Side-chain replacements in a minibinder against a PIN domain-containing protein

The site on this PIN domain-containing protein from Thermoplasmatales poses a problem of mixed chemistry. Its helices present leucine, isoleucine and phenylalanine side chains among acidic and basic ones, so a partner has to cover a greasy surface while accommodating charges of both signs. The starting design is a 66-residue minibinder with three helices. All structures and all effects on binding described here are computed predictions, not laboratory measurements.

Target sequence: MEKKYLIDGASLIKIFLIKPDSAIDFIENSCIIESCYSEIGDLISNRCSMEEAEDEKARITSLGDDLIDILKSVEIVPVLWDDFKTMLNIAIYKKLNFKEVSYLWAAKENKLILITDSQRISKAAVELDITAKTVEDI

Starting binder sequence: MSYREVARRFEGYSSEDFQRAYRVVAEMADAEDRGTRADLSDVDEDDVLFAGMLVASALLRYLRSQ

A model of the two together, with the target as the first chain:
């Protein structure tokens, strides 16, 4: 199946809260980039660091295990080193980090609609002629 | 699966972090019952994300049990 969307980690999680009835179908029509795993890992790790009790940490990591199982079902599009110089120029002139640029560039190169609630990424998307939508919009 | 069913799965978790996320899910359930959209504009983004994790986990576990 040809995919339509590229979704960032925060948006992937938020779609379950905001649109639970359509989340699975939407995610089946979506791609991620590899850094999405570290985005999810950082969220879980940060949440665990706020807990003192080991049983609470275990509950958080159990939620994390479920999120990783969901991610395993999602197609990964590569961000290629051939594009590094172009991506670096975008990062410098749009004042974005490489993760933000990786989402923009992956969406552009693969003609995907970028799903993000980040205003930084959305503003850059308009300037780069990349279609971006929020979780609310889908 | 409804927000009410999700909330029921995590009822009884005592930590403040779970309780804050649970309250987001409960607000979604209340809005659904009223046929309105919940207003999350004053809710901390970290609590929104944690609530999303609860819903995602509940849905995955529900689908595996079918």
């Amino acid at each position: 199946m040809e995919k339509k969307y590229l979704i960032d980690g925060a948006s992937l999680i938020k779609i379950f809260l905001i649109k639970p009835d359509s989340a699975i179908d939407f995610i089946e029509n979506s791609c991620i980039i590899e850094s999405c795993y570290s985005e999810i890992g950082d969220l879980i790790s940060n949440r665990c660091s706020m807990e003192e009790a080991e049983d609470e940490k275990a509950r958080i990591t159990s939620l994390g295990d479920d999120l990783i199982d969901i991610l395993k079902s999602v197609e990964i599009v590569p961000v290629l080193w051939d594009d590094f110089k172009t991506m670096l120029n975008i990062a410098i002139y749009k004042k974005l980090n490489f993760k933000e640029v990786s989402y923009l560039w992956a969406a552009k190169e693969n003609k995907l609609i970028l799903i993000t609630d980040s205003q930084r990424i959305s503003k850059a998307a308009v300037e780069l002629d990349i279609t971006a939508k929020t979780v609310e919009d889908i | 699966m409804s927000y009410r069913e999700v909330a029921r799965r995590f009822e009884g978790y005592s930590s403040e972090d779970f309780q804050r996320a649970y309250r987001v899910v409960a607000e979604m359930a209340d809005a659904e019952d009223r046929g309105t959209r919940a207003d999350l504009s004053d809710v901390d983004e970290d609590d929104v994300l944690f609530a999303g994790m609860l819903v995602a986990s509940a849905l995955l576990r529900y689908l595996r049990s079918q």

Each round makes one replacement in the running best, which is initially the starting design.

Round 1 tests R61H in the binder's third helix, where the arginine forms a hydrogen bond to target S62 and a salt bridge with target D66. Incorporating R61H is predicted to leave affinity about the same, and it is not kept. The histidine lies against D66 and hydrogen-bonds to it, while the S62 bond and the bridge from binder R64 to D66 disappear. A neutral hydrogen-bond donor seems an adequate partner for this carboxylate.

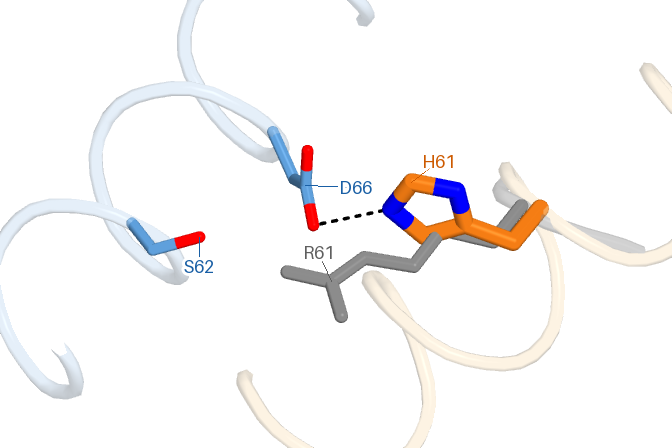
R61H beside target S62 and D66, with the old side chain in gray, the new one in orange and target residues in blue. Throughout, dashed lines are the polar contacts of just the one model drawn; the text follows the consensus of the predictions, so the two can differ.

Round 2 makes L63R farther along the same helix, at a leucine that rests against target I24. Versus the running best, the L63R variant is probably an equally good binder, so the leucine stays. The arginine still touches I24, presumably because its aliphatic stem can stand in for leucine while the charged tip reaches water.

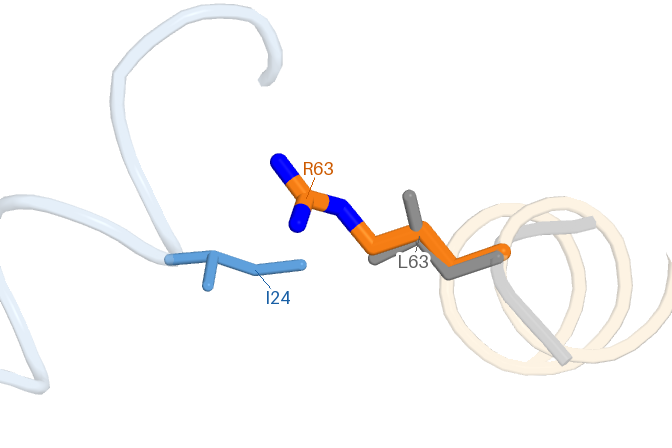
L63R with target I24.

Round 3 introduces Y3Q in the first helix. The tyrosine hydrogen-bonds to the backbone of target L17 and lies against target P20. If Y3Q is engineered into this binder, the target is expected to find it a looser partner, and the replacement is dropped. Glutamine preserves both interactions, so the contacts alone do not explain the loss. A broad, rigid aromatic ring may cover proline better than a flexible amide does.

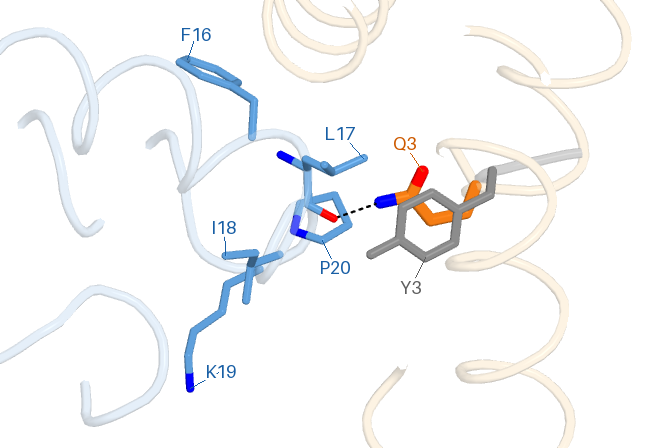
Y3Q with target F16, L17, I18, K19 and P20.

Round 4 examines V55I, at a third-helix valine that sits against target F16 and L17. Incorporating V55I is predicted to reduce affinity, so valine is retained. Isoleucine touches the same residues, but elsewhere binder F10 loses contact with target L63, and binder R37 no longer lies against target E136. The extra methyl group, on a branched side chain with little freedom in a helix, may nudge the binder out of position.

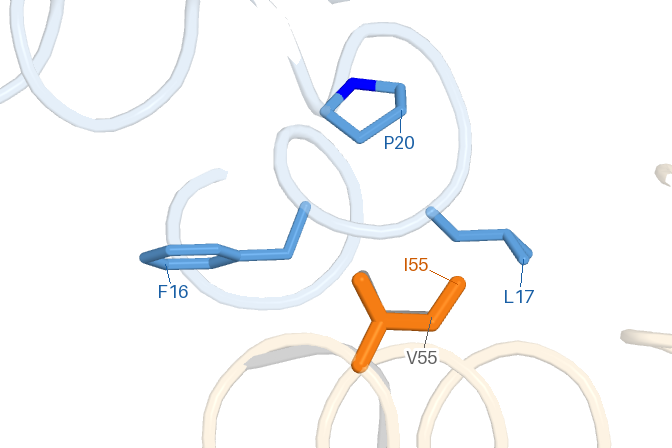
V55I with target F16, L17 and P20.

Round 5 tries F50H in the third helix, where the phenylalanine lies against target R47 and L63. Versus the running best, the F50H variant probably binds about as well, and it is not adopted. Histidine stays against R47 and adds a hydrogen bond to it, but gives up L63. The salt bridge from binder D47 to target R47 is also lost. The polar gain may roughly offset these losses.

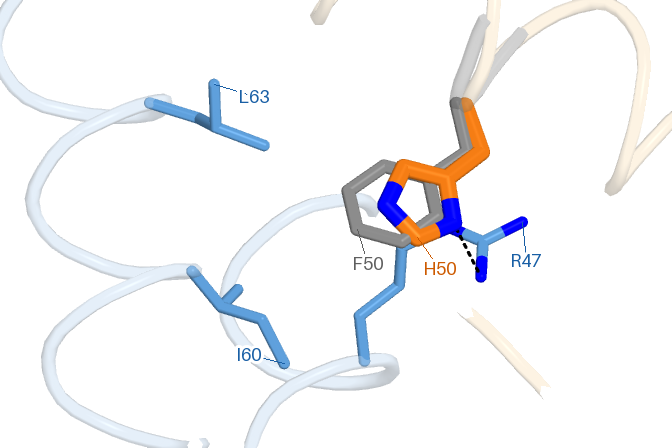
F50H with target R47, I60 and L63.

Round 6 makes Y3H, replacing the tyrosine that meets the target's L17 backbone and P20. With Y3H engineered into the binder, the target is predicted to find it a looser partner, and tyrosine remains. Histidine keeps the backbone hydrogen bond and touches both L17 and P20, so again the local contacts offer no clear cause. Since glutamine and histidine both fall short, the size and less polar face of the tyrosine ring may matter more than the hydrogen bond alone.

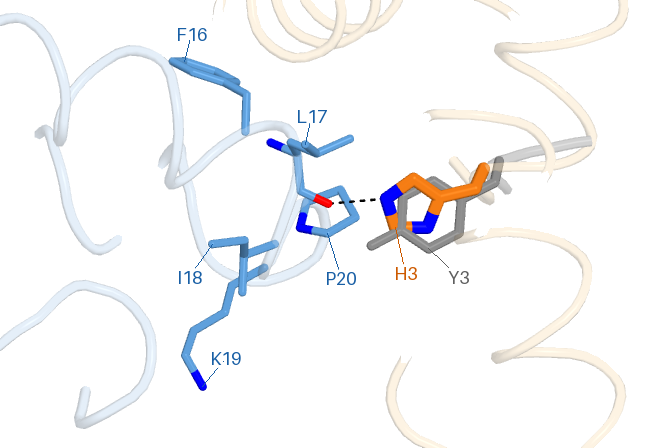
Y3H with target F16, L17, I18, K19 and P20.

Round 7 tests M53D in the middle of the third helix, where methionine reaches among target I13, L43 and L67. Incorporating M53D is predicted to reduce affinity greatly, and it is discarded. The variant cannot be placed on the target with confidence, so no new contacts can be assigned. Aspartate is probably too short to fill the space, and its charge would be costly to strip of water among these hydrocarbon side chains.

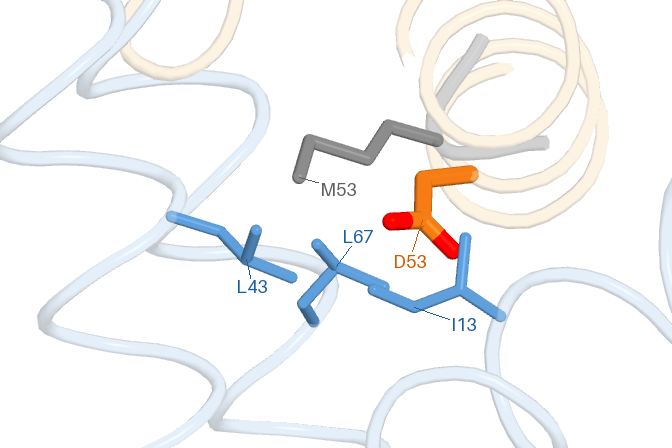
M53D laid onto the earlier design's pose, with target I13, L43 and L67.

Round 8 introduces D17Q in the second helix. The aspartate lies against target R47 but is also close to the like charge of target E51. Versus the running best, the D17Q variant is probably the stronger binder, and it becomes the new running best. Glutamine hydrogen-bonds to E51 and to both the side chain and backbone of R47, and it touches target M50. Nearby, binder S15 gains a hydrogen bond to E51, and binder D46 takes over from D47 in bridging to R47. The likely reason is that a neutral amide removes the repulsion and, being both donor and acceptor, suits neighbours of either charge.

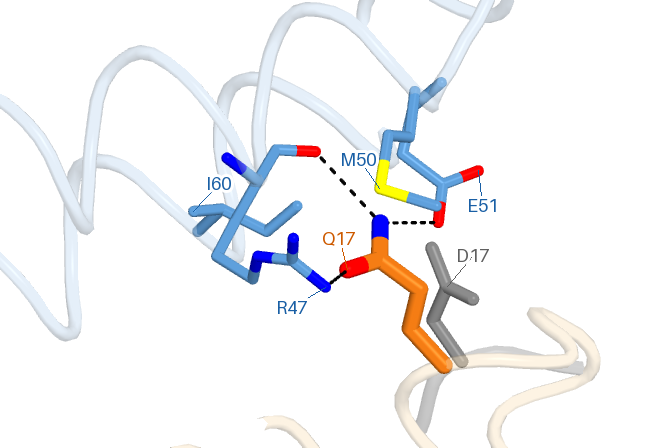
D17Q with target R47, M50, E51 and I60.

Round 9 applies R61H to the design that now carries Q17, in which the arginine still engages target S62 and D66. If R61H is engineered into this binder, the target is expected to find it an essentially unchanged partner, and it is not carried forward. Histidine again hydrogen-bonds to D66 and rests against it, and binder R64 again loses its bridge to D66. The agreement between backgrounds suggests that a full positive charge is optional at position 61.

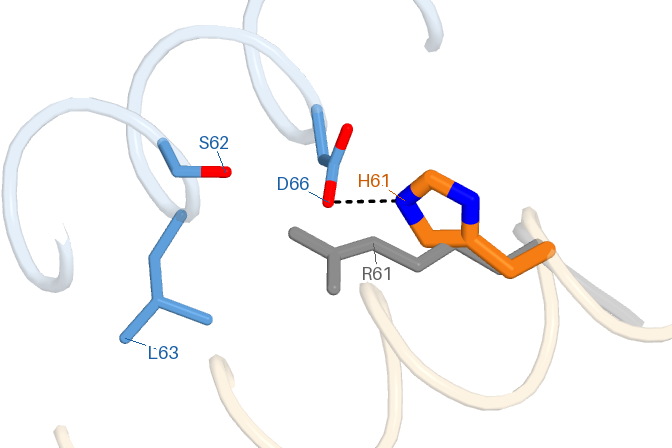
R61H with target S62, L63 and D66.

Round 10 examines V48I, at a third-helix valine in contact with target K14. Incorporating V48I is predicted to make little difference to affinity, so valine stays. Isoleucine meets the same lysine and gains no other partner, which suggests that the added carbon has room but little to cover.

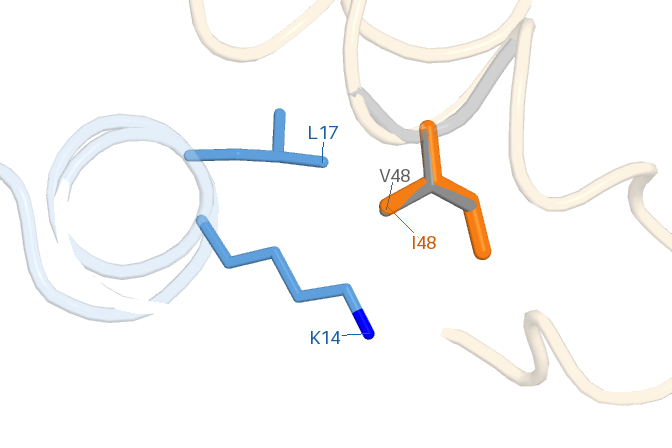
V48I with target K14 and L17.

Round 11 tries V55M, at the valine lying against target F16 and L17. Versus the running best, the V55M variant is probably an equally good binder, and it is set aside. Methionine keeps those contacts and extends to target P20. Bulk alone is therefore unlikely to explain the isoleucine result, although the backgrounds differ. An unbranched, flexible chain may settle where a stiffer one of similar size cannot.

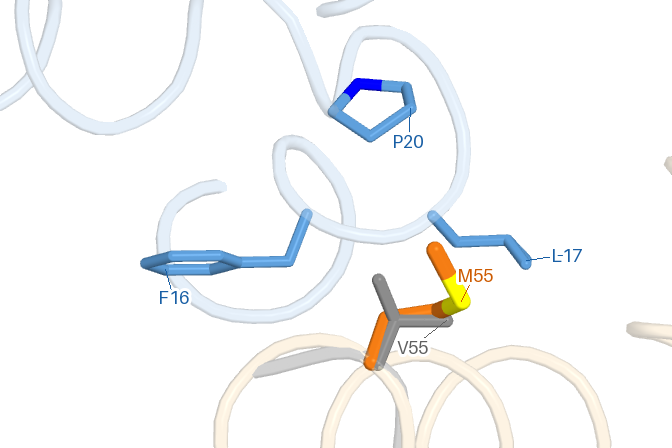
V55M with target F16, L17 and P20.

Round 12 makes Y22R in the second helix, at a tyrosine with no persistent contact with the target. If Y22R is engineered into this binder, the target is predicted to find it a tighter partner, and this variant, which also carries Q17, becomes the running best. The arginine makes no persistent contact either, so direct interactions do not explain the gain. Binder R20 is no longer close to the like charge of target R47, which hints at an indirect effect through a small adjustment of the helix.

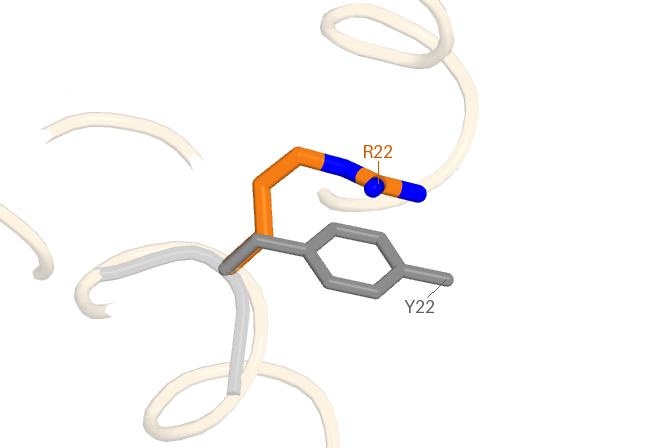
Y22R, with no target residue close enough to be drawn.

Round 13 tests F50L. In the running best, the phenylalanine touches target R47, I60 and L63. Incorporating F50L is predicted to leave affinity much as it is, and phenylalanine is retained. Leucine only grazes L63. Binder Q17 loses target M50 and binder M53 loses target I44, while the backbone of binder G12 gains a hydrogen bond to target R59 and binder L60 gains contact with target I70. Small adjustments may compensate for the missing ring, which the histidine result also suggests is replaceable.

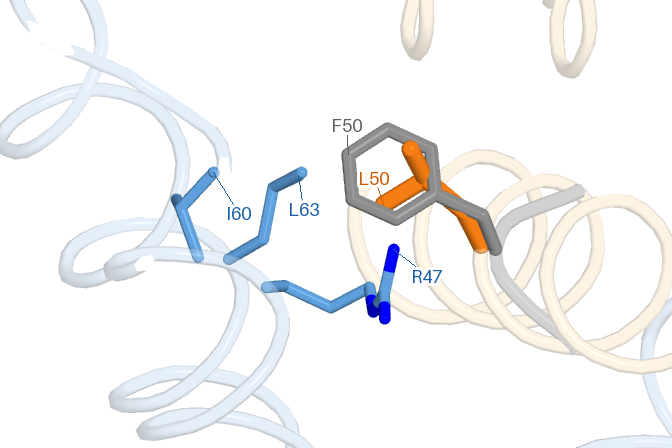
F50L with target R47, I60 and L63.

Round 14 introduces M53D into the design carrying Q17 and R22, where the methionine touches target I13, L43, I44, L63 and L67. Versus the running best, the M53D variant is probably a much weaker binder, and it is rejected. The aspartate forms a salt bridge with target R47 and abandons the hydrophobic cluster. Binder F10 also loses target L63, and the hydrogen bonds from binder S15 to target E51 and from binder Q17 to the R47 backbone break. An ion pair appears to be a poor exchange for filling this nonpolar space.

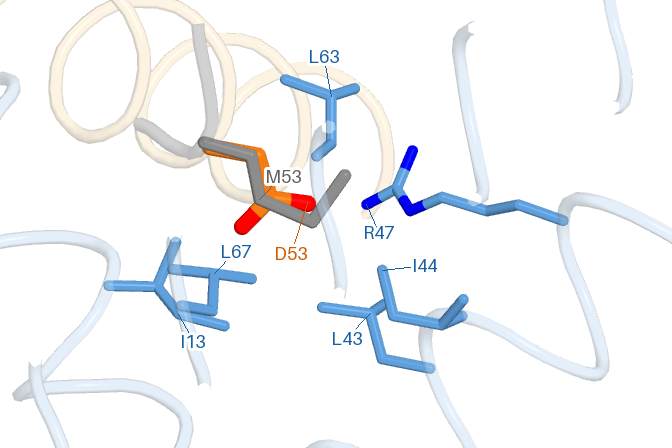
M53D with target I13, L43, I44, R47, L63 and L67.

Round 15 examines R64Y near the end of the third helix, where arginine forms salt bridges with target D66 and D69. With R64Y engineered into the binder, the target is expected to hold it about as tightly as before, and arginine stays. Tyrosine makes only glancing contact with D69, while binder L60 gains contact with target I70. The lost bridges may be worth little because water competes for them at the edge of the interface.

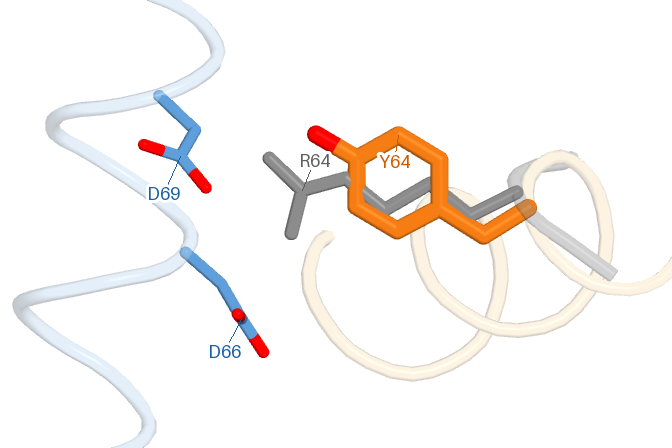
R64Y with target D66 and D69.

Round 16 tries R37M in the loop between the second and third helices, where arginine forms a salt bridge with target E136. Incorporating R37M is predicted not to alter affinity appreciably, and it is not kept. Methionine has no lasting contact with the target, so this outlying ion pair probably contributes little.

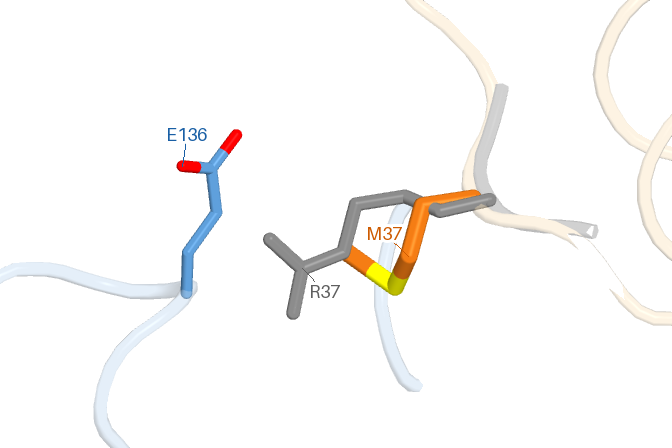
R37M with target E136.

The overall best design is D17Q+Y22R. It is predicted to bind far better than the starting design, and its interface is modelled with confidence.

Final binder sequence: MSYREVARRFEGYSSEQFQRARRVVAEMADAEDRGTRADLSDVDEDDVLFAGMLVASALLRYLRSQ

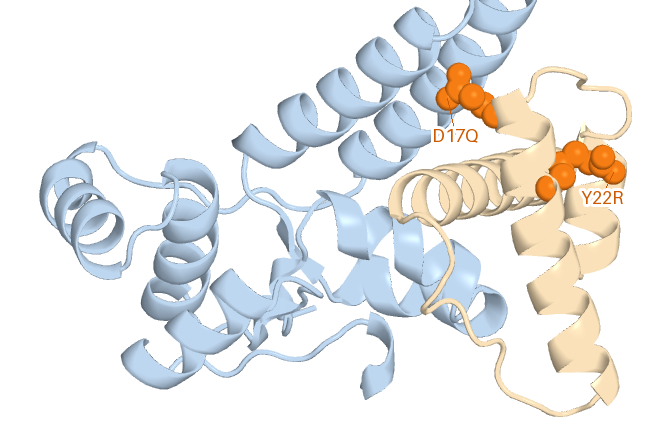
The whole final complex, with the target in pale blue, the binder in pale orange and the side chains that differ from the start as orange spheres.

The predictions favor a binder that lays a hydrophobic helix across the target's nonpolar surface. Position 53 is the clearest anchor, where methionine fills the space among target I13, L43, I44, L63 and L67. Binder F10, F18, L49, L54 and L59 also cover nonpolar target surface, although they remain untested. Tyrosine is preferred at position 3, against target L17 and P20, and valine or methionine suits position 55, against target F16 and L17. At position 17 the predictions favor a neutral amide that can bond to both target R47 and E51, and at position 22 they favor arginine over tyrosine, apparently for indirect reasons.

Binder positions 37, 48, 50, 61, 63 and 64 tolerate the replacements tried, and the salt bridges from 37, 61 and 64 each appear dispensable when removed singly. The choices to avoid, according to the predictions, are aspartate in the hydrophobic cluster at 53, an acid at 17 beside target E51, smaller polar side chains at 3, and isoleucine at 55.